# Substitutions in a minibinder against Corynebacterium molybdopterin adenylyltransferase

Target, molybdopterin adenylyltransferase from Corynebacterium: MGVDCYPMSESLTAAIVVVSDRIVAGQRDNTVTPLLQDLLAAENITVIDARVIEEGFDPIATTLDELLREQPSLIITAGGTGIGRRNMVPEATALVLATRLAGIEHQVLRKGLDSTPLAGLSRGMIGVTGRDSSATIIANAPSSTGGVKDLAAVLLPLLPNIREGLTREER

Starting minibinder: MMSERGKKAEKILEKIEDAFADFTMPFYIALAESGYDAEERRKVLRELLKPMKEFRKYMRKLRKIFKELD

Co-folded model of the target and the binder:
């Protein structure tokens, strides 16, 4: 039985988008980007782009379009998932997803609810932009470090299974 | 630290950005409801975003000019 008989780990890339008017204005420190960099590095996922942007539909829609041209394996957004007027991350994400991974969304919600009922306020989406190996996985985390950790703990171990599902469809 | 004129200019610029966002949102909603698949939606979205990118670019330049004058 040779090494060629076993599947090898795919090299995965990620982009990080932190969405916060307060961070852009210098009124809050960005503790989320370094946290995500550490969590992704621990899973051998290379961060190829990291951005901090303001709230609103246009900034995140523009950012997602730009990042998708880089064809990362994963885009994680943090923030902009609440019910405020400028919290438009899920709406922009929905425009670029081919399908949602509703089961994984529920796993993230369940993990967050173990800590706080406030996890139920997030409208974050998790899904894929297509149904082939060129697809990007997009996942919306809330702005809190706890919410980011919960999303990473659920999603990152499942990335190989999601990628396998996408490549199997290509035959 | 901004002057009183600088604070007033920033508030007006924010209102301009809010009005523009309110004007553009129906186009994104129509796109979401279009029946296009994800690939077609992304193509249309990209065309809609071009003028938005230009708008934000010049709003940033205008803010910089106001800060320099203040």
């Amino acid at each position: 039985m040779g090494v060629d008989c076993y599947p090898m780990s795919e090299s995965l890339t990620a982009a990080i988008v932190v969405v916060s008017d307060r961070i852009v204005a210098g009124q809050r420190d960005n503790t989320v980007t370094p946290l995500l960099q550490d969590l992704l590095a621990a899973e051998n996922i290379t961060v190829i782009d990291a951005r901090v942007i303001e709230e609103g539909f246009d900034p995140i829609a523009t950012t997602l379009d730009e990042l998708l041209r880089e064809q990362p394996s994963l885009i994680i957004t943090a923030g902009g998932t609440g019910i405020g007027r400028r919290n438009m991350v899920p709406e922009a994400t929905a425009l670029v997803l081919a399908t949602r991974l509703a089961g994984i969304e529920h796993q993230v919600l369940r993990k967050g609810l173990d800590s706080t009922p406030l996890a139920g306020l997030s409208r974050g989406m998790i899904g894929v932009t297509g149904r082939d190996s060129s697809a990007t996985i997009i996942a919306n985390a809330p702005s809190s470090t706890g919410g980011v950790k919960d999303l990473a703990a659920v999603l990152l171990p499942l990335l190989p299974n999601i990628r396998e599902g996408l490549t199997r469809e290509e035959r | 630290m901004m002057s009183e004129r600088g604070k007033k200019a920033e508030k007006i610029l924010e209102k301009i950005e809010d009005a523009f966002a309110d004007f553009t949102m129906p186009f994104y909603i129509a796109l979401a409801e279009s029946g296009y698949d994800a690939e077609e939606r992304r193509k249309v979205l990209r065309e809609l975003l071009k003028p938005m990118k230009e708008f934000r670019k010049y709003m940033r330049k205008l803010r910089k000019i106001f800060k320099e004058l203040d």

Every structure and outcome here reflects a computational prediction of the interface rather than a laboratory measurement.

Candidate 1. D22->E lengthened an aspartate in binder helix 1 that formed a salt bridge with target R85. The variant's predicted affinity stayed near that of the template, meaning the best design so far, here the starting sequence. E22 only grazed R85, suggesting that the bridge contributed little. The substitution was not kept.

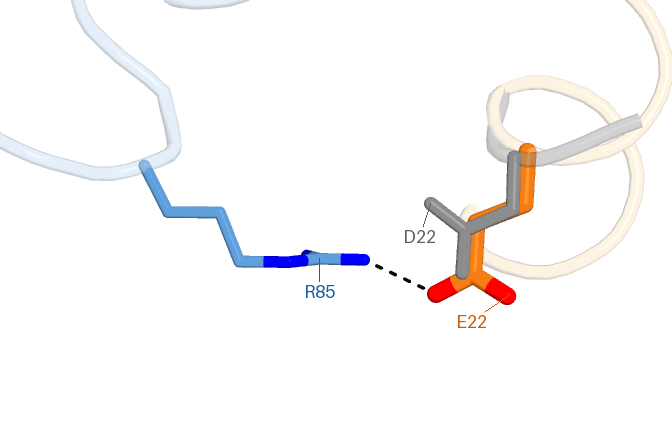
D22->E near target R85, with the old side chain gray, the new one orange and the target residue blue. Here and below, any dashes link polar atoms that lie close in one sampled model; the description keeps to bonds found in a majority of the models.

Candidate 2. R41->W replaced an arginine in binder helix 2 that hydrogen-bonded to the backbone of target L95 and L97. Placed in the template, it shifted predicted binding very unfavorably and was dropped. The complex could not be modelled with confidence. A rigid indole probably could not reproduce the reach and hydrogen bonding of arginine.

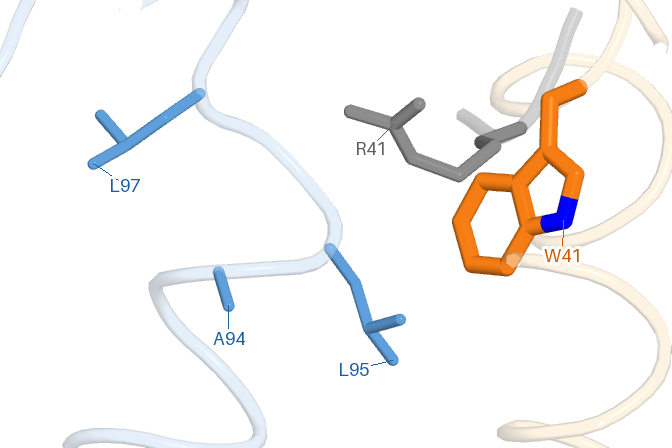
R41->W with target A94, L95 and L97.

Candidate 3. R46->T shortened a helix 2 residue that lay against target D65 and formed a salt bridge with it, close to the like-charged target R69. The variant was predicted to bind about as well as the template, which was retained. T46 hydrogen-bonded to D65, and binder L49 gained contact there. These gains, with less charge repulsion, may have offset the lost bridge.

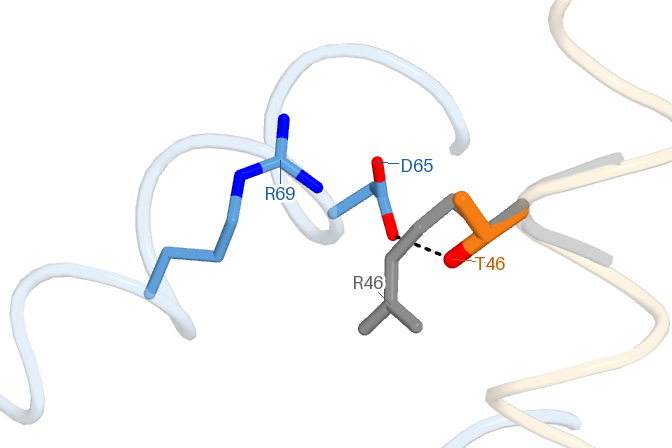
R46->T with target D65 and R69.

Candidate 4. R41->F put a phenyl ring in place of the arginine bonded to the backbone of target L95 and L97. Relative to the template, it seemed to strongly disfavor complex formation in the prediction and was discarded. No reliable binding arrangement emerged, plausibly because the phenylalanine side chain cannot donate hydrogen bonds to backbone carbonyls.

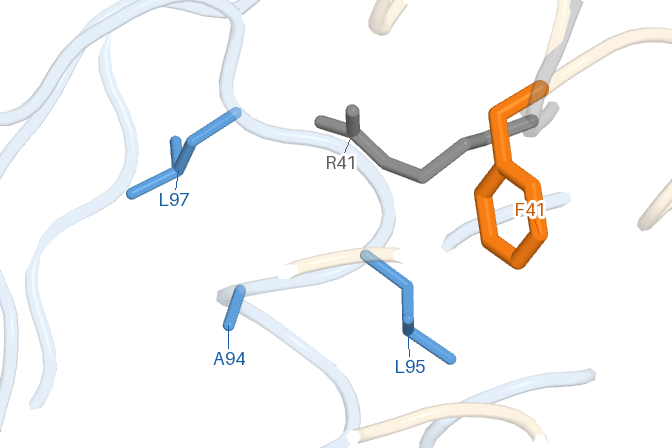
R41->F with target A94, L95 and L97.

Candidate 5. M52->V placed a short, branched side chain in helix 2, where methionine rested against target D58. It seemed to enhance predicted affinity, and the variant became the template. V52 touched target D58 and T62, and binder T24 gained a hydrogen bond to D58. Binder R41 and R46 also gained packing against target L95 and R69, respectively. The smaller residue may have let the helices settle more snugly, outweighing the loss of salt bridges from binder D22 and K53 and of binder L31's contact with target L95.

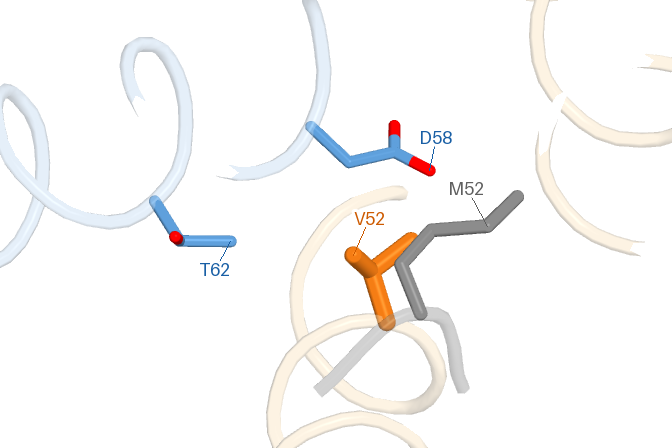
M52->V with target D58 and T62.

Candidate 6. Y58->R added a positive charge at a binder helix 2 position with no lasting target contact. The variant's predicted affinity was essentially maintained, and the template stood. R58 also stayed clear of the target, which probably explained the tolerance.

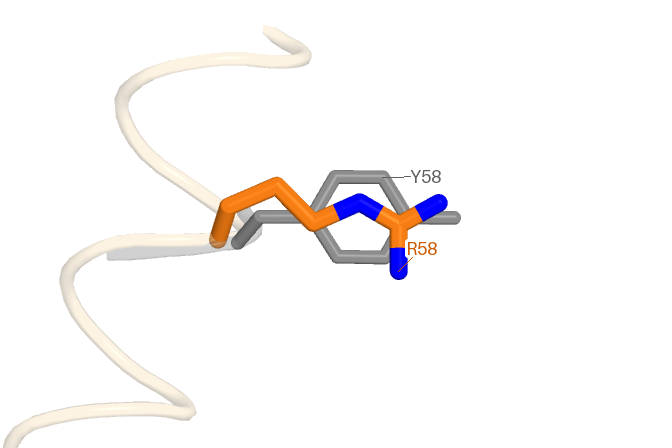
Y58->R, with no target residue close enough to draw.

Candidate 7. R41->A truncated the arginine that bonded to the backbone of target L95 and L97 and now also lay against L95. In the template, it shifted computed binding unfavorably and was rejected. A41 only brushed L95. The penalty was milder than those of the aromatic residues in the earlier template, suggesting that losing the hydrogen bonds was costly and that a bulky ring added to the cost.

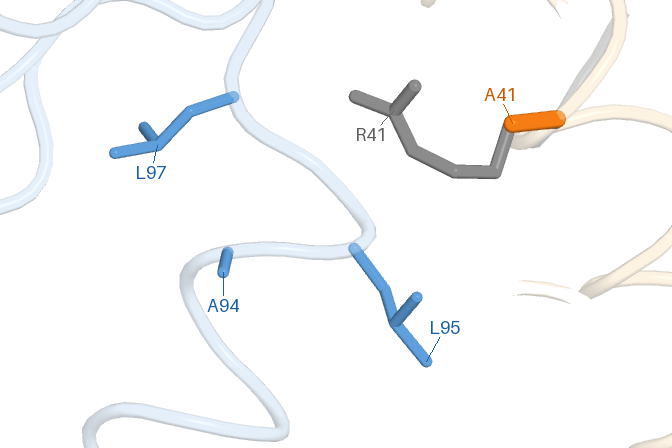
R41->A with target A94, L95 and L97.

Candidate 8. Y28->R replaced a helix 1 tyrosine that nestled against target F57, D58 and L95 and hydrogen-bonded to D58. The variant was predicted to be a far worse binder than the template and was dropped. R28 touched only F57, while binder T24 lost its bond to D58 and binder M25 lost contact with target F57 and M88. The ring probably seated this stretch of helix on the hydrophobic patch, a role that a flexible, charged chain could not fill.

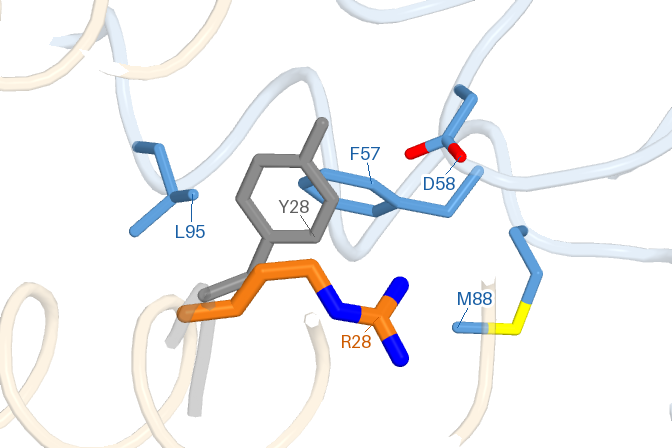
Y28->R with target F57, D58, M88 and L95.

Candidate 9. L48->I moved the side-chain branch point of a helix 2 residue with no persistent target contact. Relative to the template, it was predicted to favor complex formation, and it joined V52 in a new template. I48 also remained off the interface. Binder L31 regained target L95, while binder R46, V52 and K53 lost packing against target R69, T62 and D65, respectively. These contacts did not explain the gain, though altered packing within the binder might have contributed.

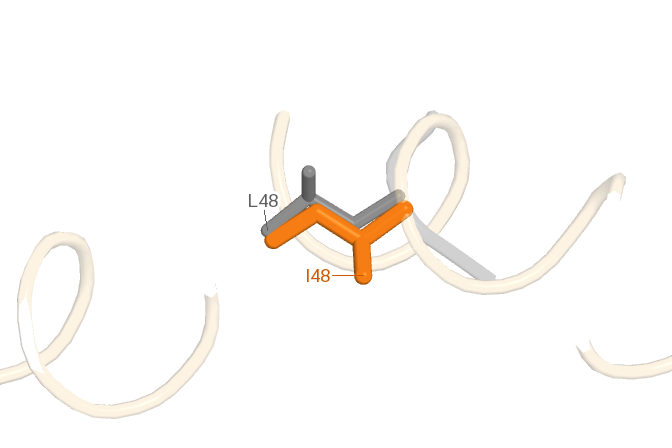
L48->I, with no target residue close enough to draw.

Candidate 10. R41->Y introduced a phenol where arginine bonded to the backbone of target L95 and L97. It seemed to diminish predicted affinity greatly and was discarded. Y41 lay against L95 and bonded to its backbone, but not to that of L97. Binder M25, Y28 and L31 lost contacts while helix 2 gained some, suggesting that accommodating the ring disturbed helix 1.

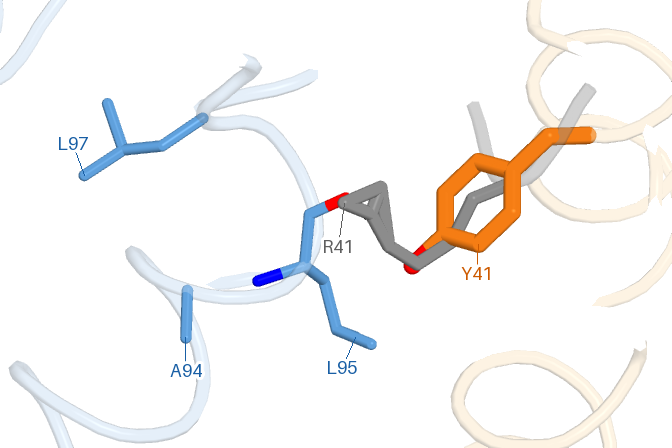
R41->Y with target A94, L95 and L97.

Candidate 11. Y58->R was tried again in the template carrying I48, where binder Y58 still had no stable target contact. Modelled affinity was about the same, and the substitution was not kept. R58 again appeared too remote to matter, and a new contact between binder R42 and target V96 brought no evident benefit.

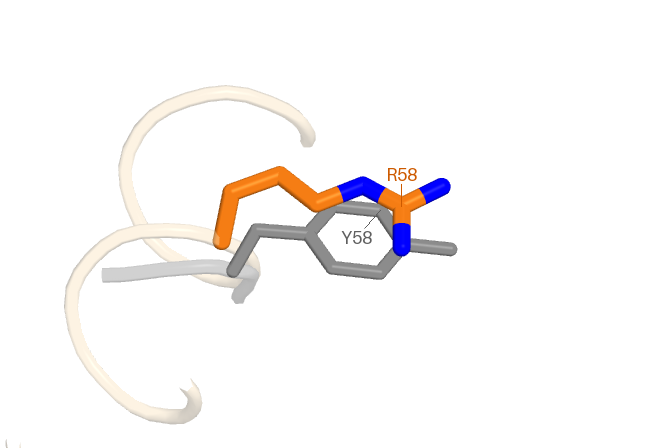
Y58->R, with no target residue near enough to show.

Candidate 12. A21->R enlarged a helix 1 alanine that lightly touched target D58. Placed in the template, it shifted predicted binding unfavorably and was rejected. R21 ended up near target R86 instead of pairing with D58, so repulsion between positive charges was a likely cause.

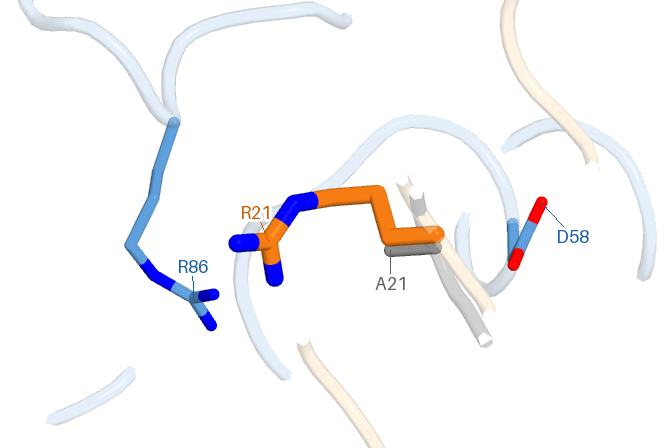
A21->R with target D58 and R86.

Candidate 13. L13->F introduced a ring at a helix 1 position that did not steadily touch the target. The variant was computed to be about as good a binder as the template, which was retained. F13 found no target partner either, and the binder apparently accommodated its bulk.

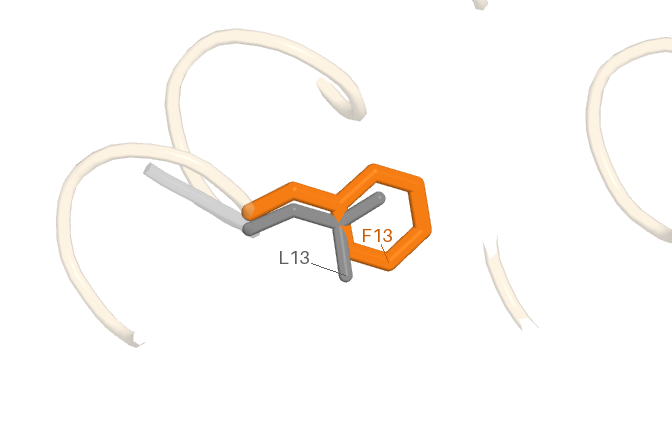
L13->F, with no target residue close enough to draw.

Candidate 14. A9->I enlarged a residue early in helix 1, outside the interface. Relative to the template, it seemed to leave modelled complex formation essentially unaffected and was not carried forward. I9 made no lasting target contact, so its added hydrophobic surface presumably contributed little.

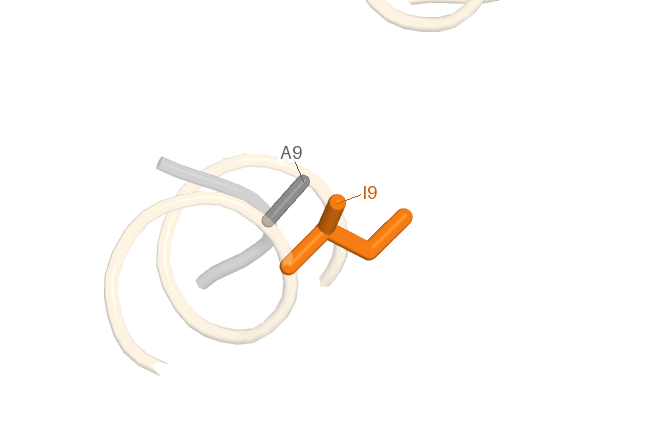
A9->I, with no target residue near enough to show.

Candidate 15. L49->Y replaced a helix 2 leucine seated against target A61, T62 and D65. It seemed to diminish predicted affinity sharply and was dropped. Y49 kept those contacts and added a hydrogen bond to the A61 backbone. Binder V52 and R56 gained contacts with T62, while binder L31 lost target L95. The contacts alone did not explain so large a penalty, but the ring may have been too big for the site.

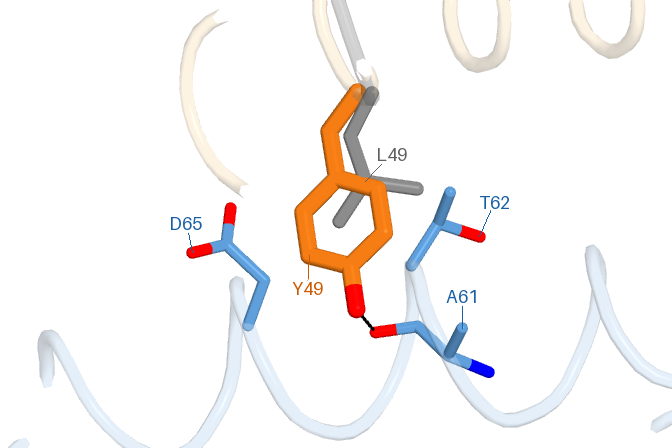
L49->Y with target A61, T62 and D65.

Candidate 16. F20->K put a charge in helix 1, where phenylalanine skimmed target D58. The variant's predicted affinity decreased, and the template stood. K20 formed a salt bridge with D58, but binder L45 and R56 lost contact with target L95 and P59, respectively. The new ion pair probably did not repay the lost packing.

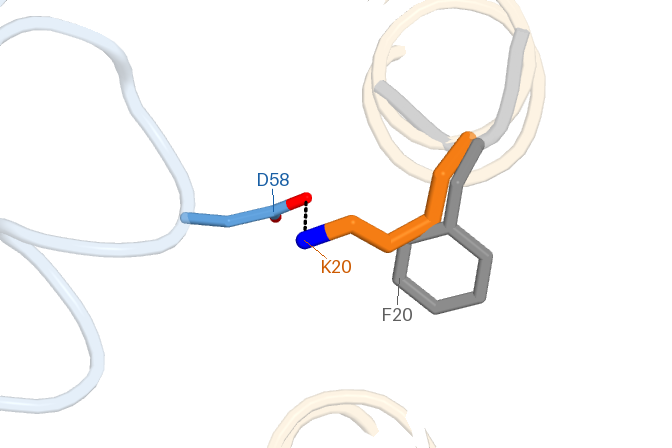
F20->K with target D58.

Candidate 17. R56->H shortened a helix 2 residue that formed a salt bridge with target E54 and rested on target P59. In the template, it shifted computed binding unfavorably and was rejected. H56 instead touched and hydrogen-bonded to target D58, which lost its bond with binder T24 and its packing with binder Y28. Histidine seemed to give up arginine's contacts only to compete for a residue already engaged.

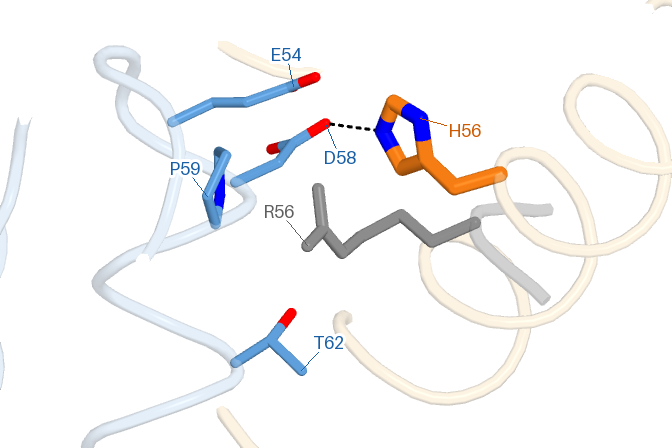
R56->H with target E54, D58, P59 and T62.

The best design carried M52->V and L48->I. It had a confidently modelled interface and was predicted to bind far better than the starting minibinder.

Final sequence: MMSERGKKAEKILEKIEDAFADFTMPFYIALAESGYDAEERRKVLREILKPVKEFRKYMRKLRKIFKELD

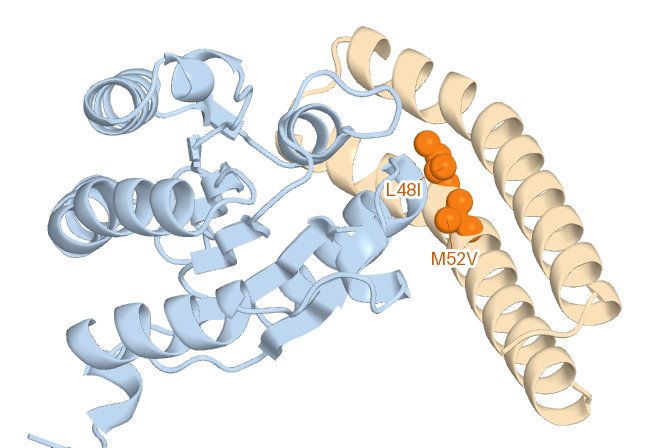
The final complex, with the target pale blue, the binder pale orange and the substituted side chains I48 and V52 as orange spheres.

Against this target, the predictions favored arginine at binder position 41, bonding to the backbone of target L95 and L97, and tyrosine at 28, covering target F57 and L95 while bonding to D58. They also preferred leucine at 49 against target A61, T62 and D65, compact valine at 52 beside D58, arginine at 56 reaching target E54 and P59, and isoleucine at 48 outside the interface. Binder T24 and M25 supplied further polar and hydrophobic contacts but were never varied.

The predictions argued against aromatic residues or alanine at binder position 41, arginine at 28, tyrosine at 49, histidine at 56 and positive charges at 20 or 21. The substitutions tried at 9, 13, 22, 46 and 58 made little difference. Overall, predicted binding appeared to depend more on backbone hydrogen bonds and well-sized packing residues than on additional salt bridges.